Student: What are we starting from, and how does it sit?

Tutor: A nanobody, numbered sequentially along its chain, against a VRR-NUC domain-containing protein from Acetobacteraceae. Every structure and binding outcome here is computed, and none is measured.

The target sequence is: MMMRRHRPIQQRESALHTHIWEALQTLLPSDCLAWSVENNNLGPIRGKSHVARGCIAGVPDLHILYRGRLLLIELKIPTGRLTPKQQEFLANARHCGAPTAVCRSLEDVVAFLKEQGVRLKGAL

The starting nanobody is: EVQLVESGGGVVQPGGSLRLSCVASRILSDDYIMAWYRQTPGNQRDWLATIISSGRTYYADSVKGRFTVSRDNAKNTVYLQMNSLRPEDTALYYCRDEVNNYWGQGTLVTVSS

Predicted complex (target, then binder):
């Protein structure tokens, strides 16, 4: 078995995100509409312009609209920590009635979606 | 991993008060999001209140003004103070670590005359 080299946190989370997104293309039923949100570090000048237009720090990586409910998924590698803005967003989303989860694997995502009543394709 | 143990449930008259505790078996990380839920038979768990590591709190409309979530970080404990209790508050109450997806086993609250 080949040993993997350590990668920066951002690269590992991007790889996790891509893996999960690809799996969801196969697993999601037709009554789910999913998309990703990019909230990259744009630096002080571009970051301020995005905030002025309503871009919000801490928005979760994956959004899934399921029968009128917005399901929000923050993706983290196993050692990843929530930023204060991510914590605040997740708590506010719950307050507004949106289910949220922090997921560290495809298994976590699948468990969350099943908990919300989504009928995934296949036996997962 | 983290185990969560709720306590403080019991039988109380309408209008009464209870304080629930949720004790974590390990020190909560500095990015914690801890929440209270309740469940009646045949229904999904309903979110009630959340406290995050900064101390900021959030409440469902159904309990806002009657319930207060708080914490004692030194004891790894989160509390739910429930005042002005009503029969419809009868439920099994759970705490949840929203970051690591751990649930407690629940503590039963019964509000009846």

The binder's CDR1 meets the target's loop at Arg81 and Leu82. CDR2 and the framework residues Tyr37 and Trp47 lie along the target helix spanning Gln87 to His95, while CDR3 reaches target Leu82 and Val102. Mutations are always in the binder, and each candidate is compared with the template, the best design so far.

Student: In CDR1, Asp30 and Asp31 form salt bridges with target Arg81, and Asp31 also hydrogen-bonds with Leu82 and Gln87. What about leucine in place of Asp30 and serine in place of Asp31?

Tutor: That candidate is predicted to bind far worse, and cannot be placed reliably. Removing both negative charges beside the arginine is a likely cause.

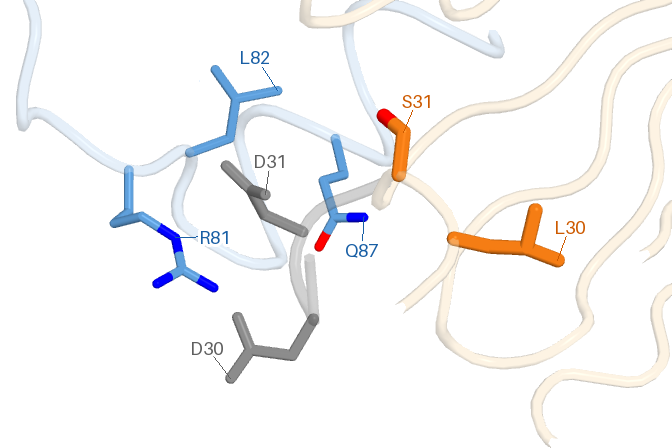
Leu30 and Ser31 overlaid on the earlier pose near target Arg81, Leu82 and Gln87, with old side chains gray, new ones orange and target residues blue. Throughout, dashed lines are the polar contacts of just the one model drawn; only those that persist from model to model count as bonds in the text.

Student: And just glutamine in place of Asp31, that partner of Arg81?

Tutor: It is expected to hurt. Glutamine still hydrogen-bonds to the target's Leu82 backbone, but the salt bridge and the backbone bond to Gln87 disappear. Polarity alone seems insufficient.

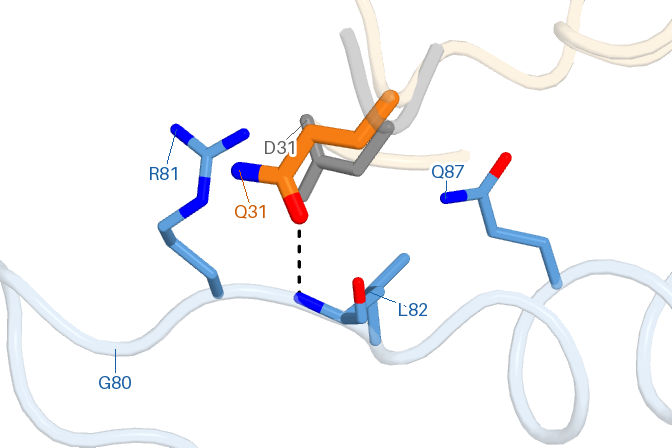
Glutamine at 31 beside target Arg81, Leu82 and Gln87.

Student: What about phenylalanine in place of Asp30, the other partner of Arg81?

Tutor: This is predicted to weaken binding. The ring only grazes target Arg81, apparently a poor exchange for a salt bridge.

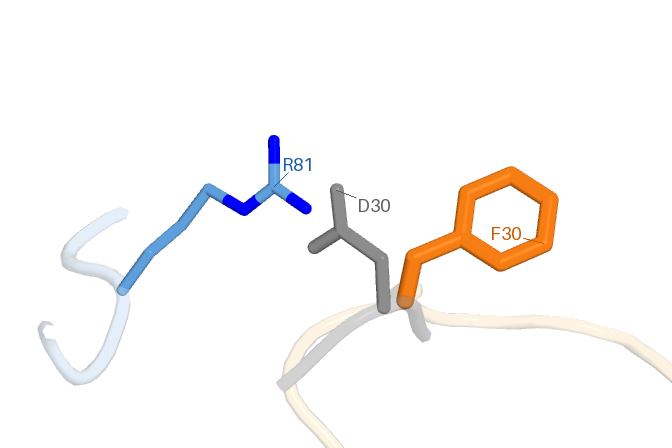
Phenylalanine at 30 beside target Arg81.

Student: Asp31 also rests against target Arg81 and Leu82. How does isoleucine in place of Asp31 fare?

Tutor: It is predicted to bind far worse, with no dependable pose. A hydrocarbon side chain offers neither charge nor hydrogen bonds, which probably matter more here than packing.

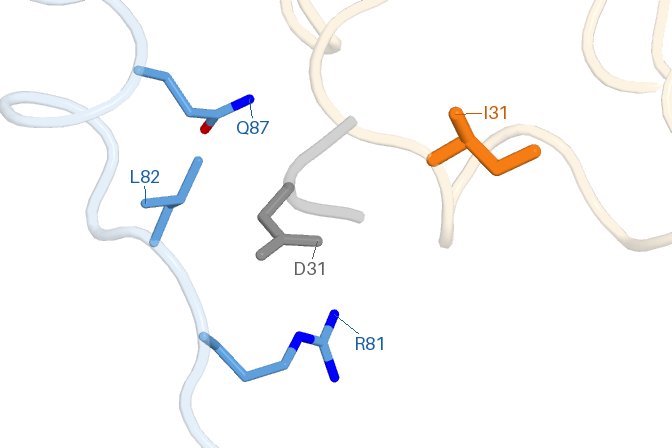
Isoleucine at 31 overlaid on the earlier pose near target Arg81, Leu82 and Gln87.

Student: Take threonine in place of Asp31, by target Arg81, and threonine in place of Tyr59, whose CDR2 backbone bonds to target His95.

Tutor: Together they are expected to hurt. Thr31 makes no lasting contact and Thr59 hardly reaches His95. The binder's Tyr32 now leans against Arg81, Leu82 and Gln87, evidently without making up the loss.

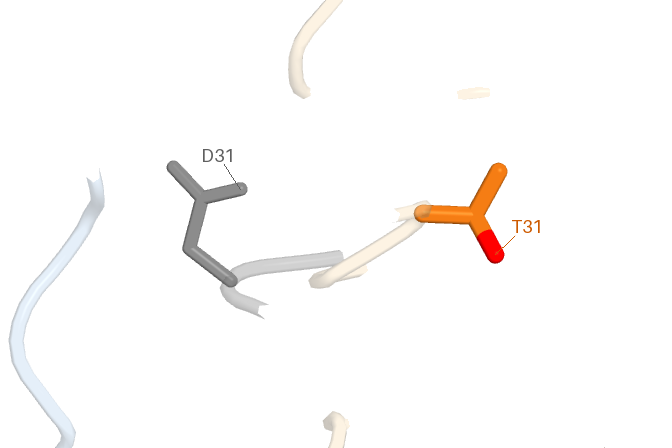
Threonine at 31, with the old binder overlaid on the new pose and no target residue close enough to draw.

Student: Ser53 in CDR2 hydrogen-bonds to target Gln87. What happens with glutamate in place of Ser53?

Tutor: The mutation is predicted to weaken binding greatly, leaving the pose uncertain. A long, charged side chain may not fit this spot.

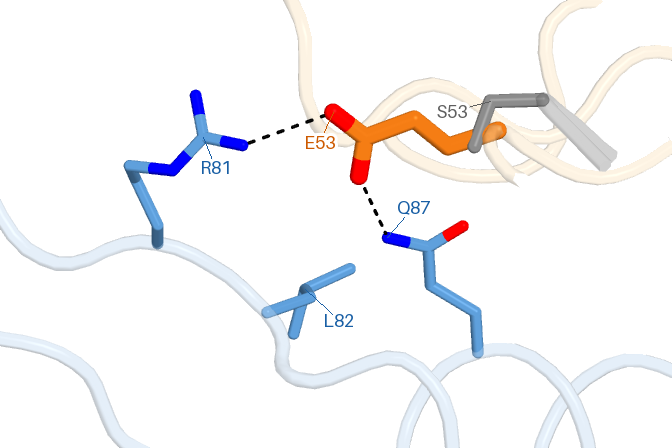
Glutamate at 53 with target Arg81, Leu82 and Gln87.

Student: Tyr58 in CDR2 lies against target Ala91, Asn92 and His95. What about tryptophan in place of Tyr58?

Tutor: It is predicted to bind better and becomes the template. Tryptophan keeps those contacts, extends to Glu88 and hydrogen-bonds to Asn92. Its larger ring probably covers the helix more fully.

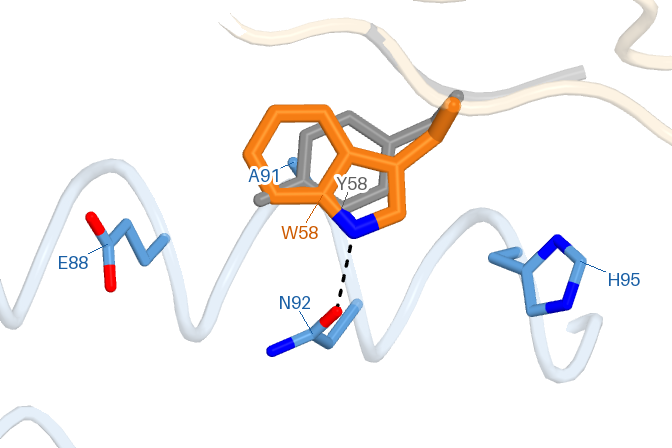
Tryptophan at 58 against target Glu88, Ala91, Asn92 and His95.

Student: Consider arginine in place of Asp31, which pairs with target Arg81, and leucine in place of Tyr32, whose backbone bonds to target Gln87.

Tutor: The pair is expected to hurt. Leu32 rests against Gln87, but Arg31 finds no stable partner. Repulsion from Arg81 is plausible, though the mutations cannot be separated.

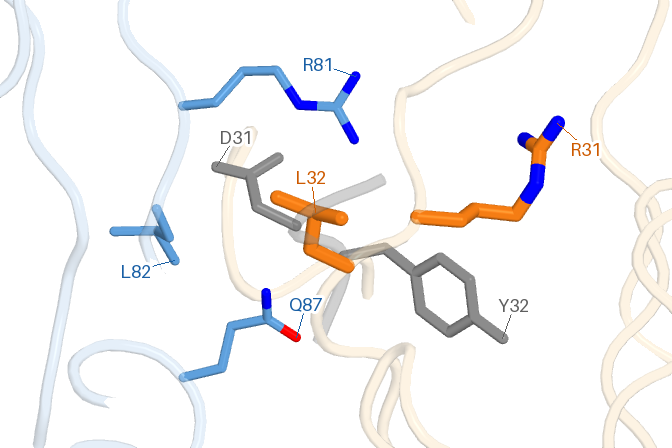
Arg31 and Leu32 with target Arg81, Leu82 and Gln87, the old binder overlaid on the new pose.

Student: What if leucine in place of Tyr32, again by Gln87, comes with glutamine in place of Ile33, which nestles against target Leu82, Gln87 and Leu90?

Tutor: That is predicted to bind worse. Leu32 just brushes Gln87. Gln33 hydrogen-bonds to target Arg94 and the Gln87 backbone but leaves both leucines, so its new bonds may not repay burying a polar group.

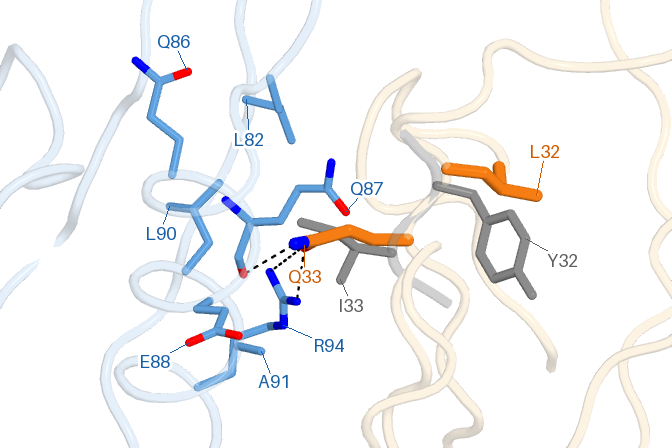
Gln33 and Leu32 near target Leu82, Gln87, Leu90 and Arg94.

Student: In CDR2, Ile52 touches target Gln87 and Glu88, and Trp58 spans Glu88 to His95. How about leucine in place of Ile52 and phenylalanine in place of Trp58?

Tutor: They are predicted to weaken binding. Leucine keeps the same neighbours, while phenylalanine retains only Ala91 and Asn92, without a hydrogen bond. The smaller ring could contribute, but leucine may too.

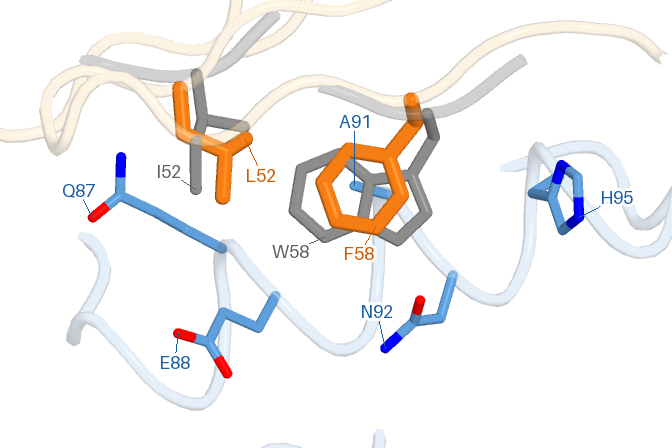
Phe58 and Leu52 along target Gln87, Glu88, Ala91, Asn92 and His95.

Student: Asp30 pairs with target Arg81, and Arg56 in CDR2 with target Glu88. What about alanine in place of Asp30 and valine in place of Arg56?

Tutor: This candidate is expected to hurt. Both salt bridges give way to glancing contacts, and the binder's Tyr37 loses its bond to target Arg94. The missing charge pairs are the likely reason.

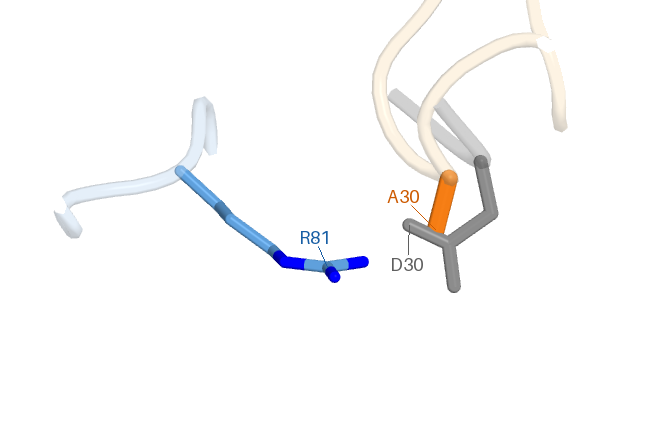
Alanine at 30 near target Arg81.

Student: Arg96 in CDR3 sits near the like-charged target Arg94. Suppose we have glutamine in place of Arg96, with asparagine in place of Trp58 on the helix?

Tutor: It is predicted to bind far worse. Gln96 scarcely meets Arg94, and Asn58 holds only His95. Losing the broad ring probably outweighs any relief from repulsion.

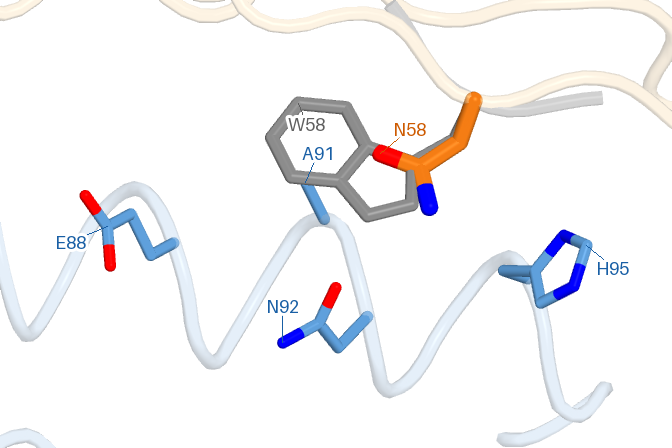
Asparagine at 58 with target Glu88, Ala91, Asn92 and His95.

Student: And tyrosine in place of Arg96, near Arg94, with threonine in place of Ser53, which bonds to target Gln87?

Tutor: The pair is predicted to bind about as well, so the template stays. Thr53 keeps the bond and adds one through its backbone, while binder residues 31 and 32 lose theirs to Gln87. Tyr96 has no consistent partner. Gains and losses may cancel.

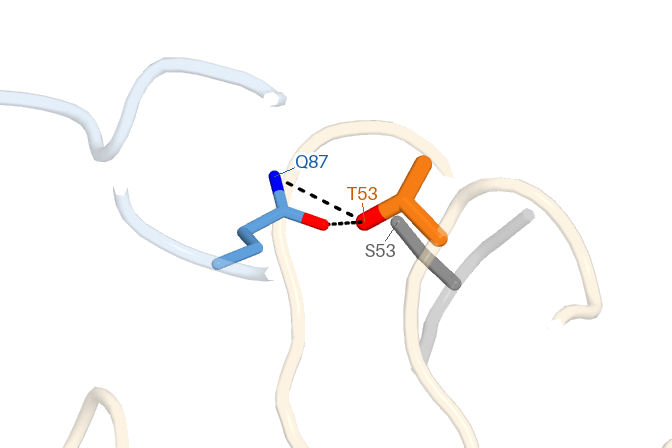
Threonine at 53 beside target Gln87.

Student: What about glutamate in place of Arg96, facing target Arg94, and valine in place of Ile33, against target Leu82, Gln87 and Leu90?

Tutor: Together they are predicted to strengthen binding, and both enter the template. Val33 touches only Gln87, while Glu96 forms a salt bridge with Arg94. The binder's Glu98 and Val99 gain hydrogen bonds to target Thr100 and Arg104. Turning repulsion into attraction is a plausible explanation, although neither mutation is tested alone.

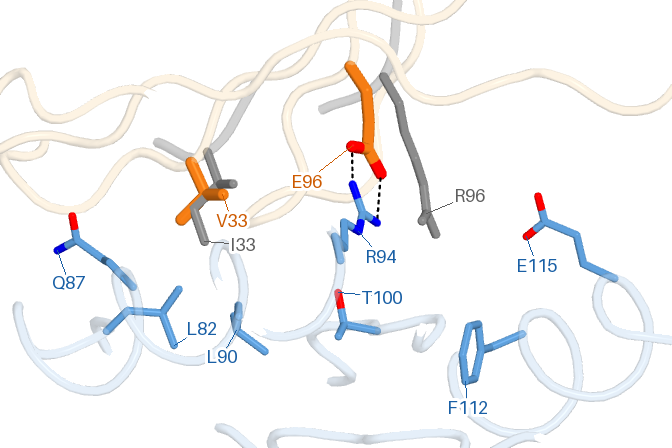
Val33 and Glu96 with target Leu82, Gln87, Leu90 and Arg94.

Student: Ser53 now bonds to target Gln87 through both side chain and backbone. What does glycine in place of Ser53 do?

Tutor: It is expected to make little difference, and the template stands. The backbone bond survives, suggesting the hydroxyl is dispensable.

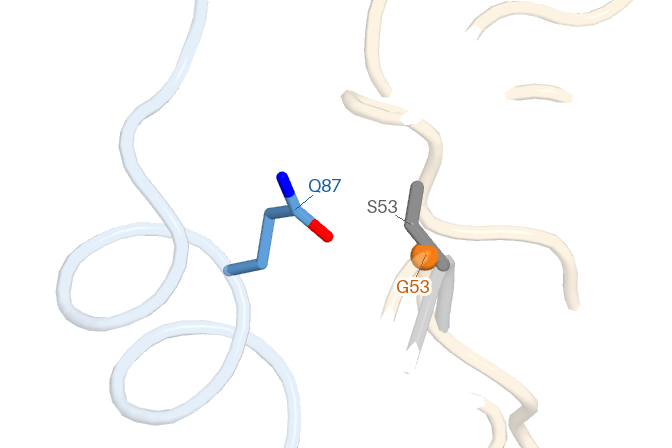
Glycine at 53 beside target Gln87.

Student: What about leucine in place of Ile52 alone, where it meets target Gln87 and Glu88?

Tutor: That is predicted to bind far worse, with no trustworthy pose. Isoleucine's branching may fit better, but leucine keeps these contacts in the earlier pairing, so the size of the drop is unexplained.

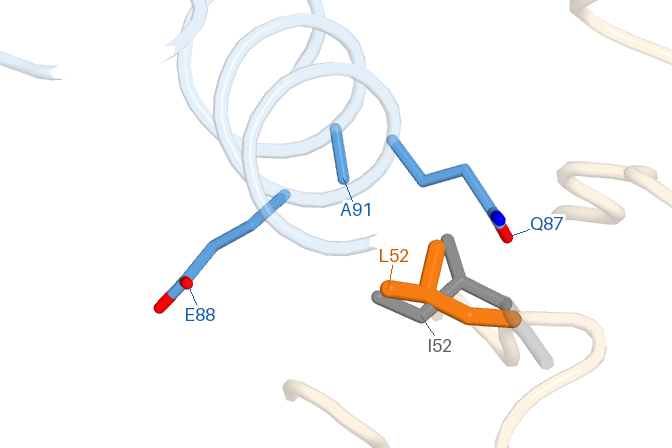
Leucine at 52 with target Gln87, Glu88 and Ala91.

Student: Val99 in CDR3 touches target Leu82, and its backbone bonds to target Arg104. How does glutamine in place of Val99 fare?

Tutor: Predicted binding is about the same, so valine stays. Glutamine adds hydrogen bonds to Arg104 and the Leu82 backbone, but the binder's Asp31 lets go of Leu82 and takes over the Arg81 salt bridge from Asp30. It looks like an even trade.

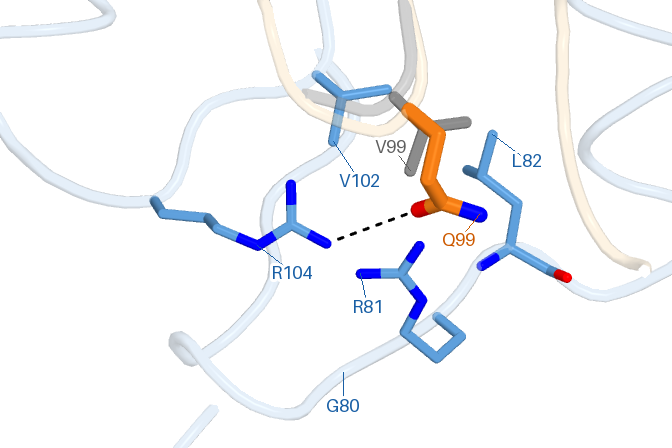
Glutamine at 99 among target Arg81, Leu82, Val102 and Arg104.

Student: Ser29 in CDR1 only skims target Arg81. What about leucine in place of Ser29?

Tutor: It is expected to hurt. Leucine makes fuller contact with Arg81, so the contacts do not explain the loss.

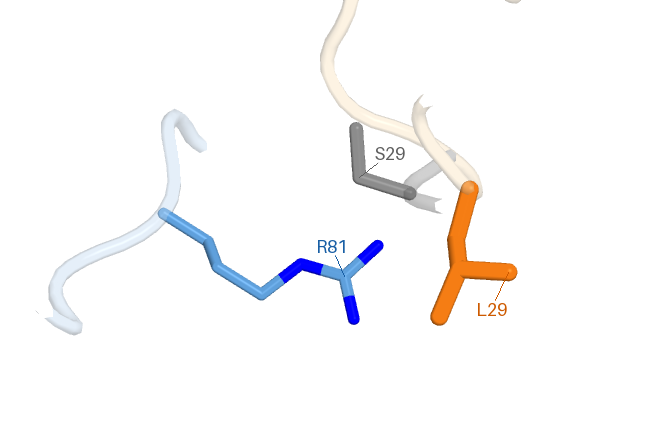
Leucine at 29 beside target Arg81.

Student: Consider arginine in place of Tyr59, whose backbone bonds to target His95, and threonine in place of Val99, by target Leu82 and Arg104.

Tutor: This candidate is predicted to bind better and becomes the template. Thr99 keeps valine's contacts, and Arg59 has little contact with His95. The binder's Asp61 now hydrogen-bonds to His95, and its Glu98 settles against target Val102. These indirect changes may explain the gain, but neither mutation can be credited alone.

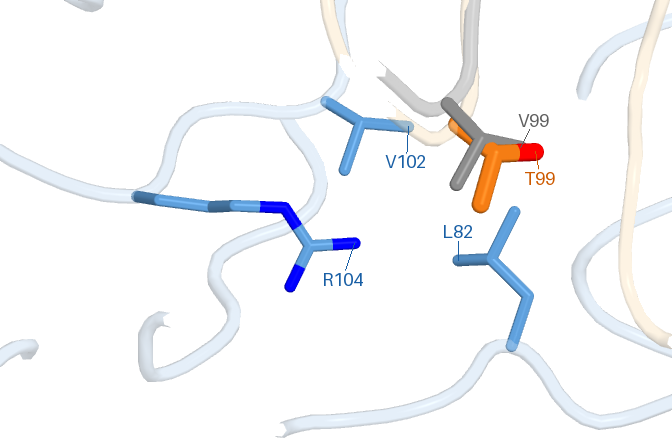
Threonine at 99 with target Leu82, Val102 and Arg104.

Student: Which design is best overall?

Tutor: That last template, carrying Val33, Trp58, Arg59, Glu96 and Thr99. It is predicted to bind far better than the start, with a confidently modelled interface.

Its sequence is: EVQLVESGGGVVQPGGSLRLSCVASRILSDDYVMAWYRQTPGNQRDWLATIISSGRTWRADSVKGRFTVSRDNAKNTVYLQMNSLRPEDTALYYCEDETNNYWGQGTLVTVSS

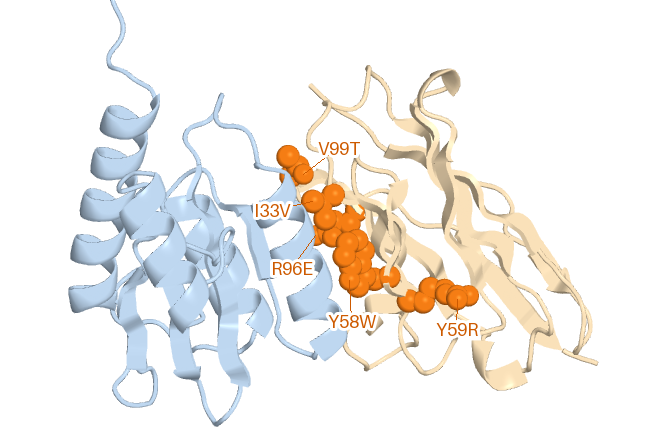
The final complex, with the target pale blue, the binder pale orange and side chains that differ from the start as orange spheres.

Student: So what does this target want from a binder?

Tutor: The predictions favor acidic side chains facing its arginines: Asp30 and Asp31 at target Arg81, and Glu96 and Glu98 at target Arg94. The binder's Arg56 supplies the opposite charge for target Glu88.

Along the target helix, they favor a broad ring that can hydrogen-bond at binder position 58, isoleucine at 52 and a small residue at 53. Framework Tyr37 and Trp47 sit against target Arg94, and Asp61 bonds to His95. A compact hydrophobic residue appears to suit binder position 33, while 99 tolerates polar side chains that keep its backbone bond to target Arg104.

They argue against replacing either CDR1 aspartate, shrinking the ring at 58, or putting glutamate at 53 or leucine at 29 or 52. Extra contacts alone are not enough to improve predicted binding.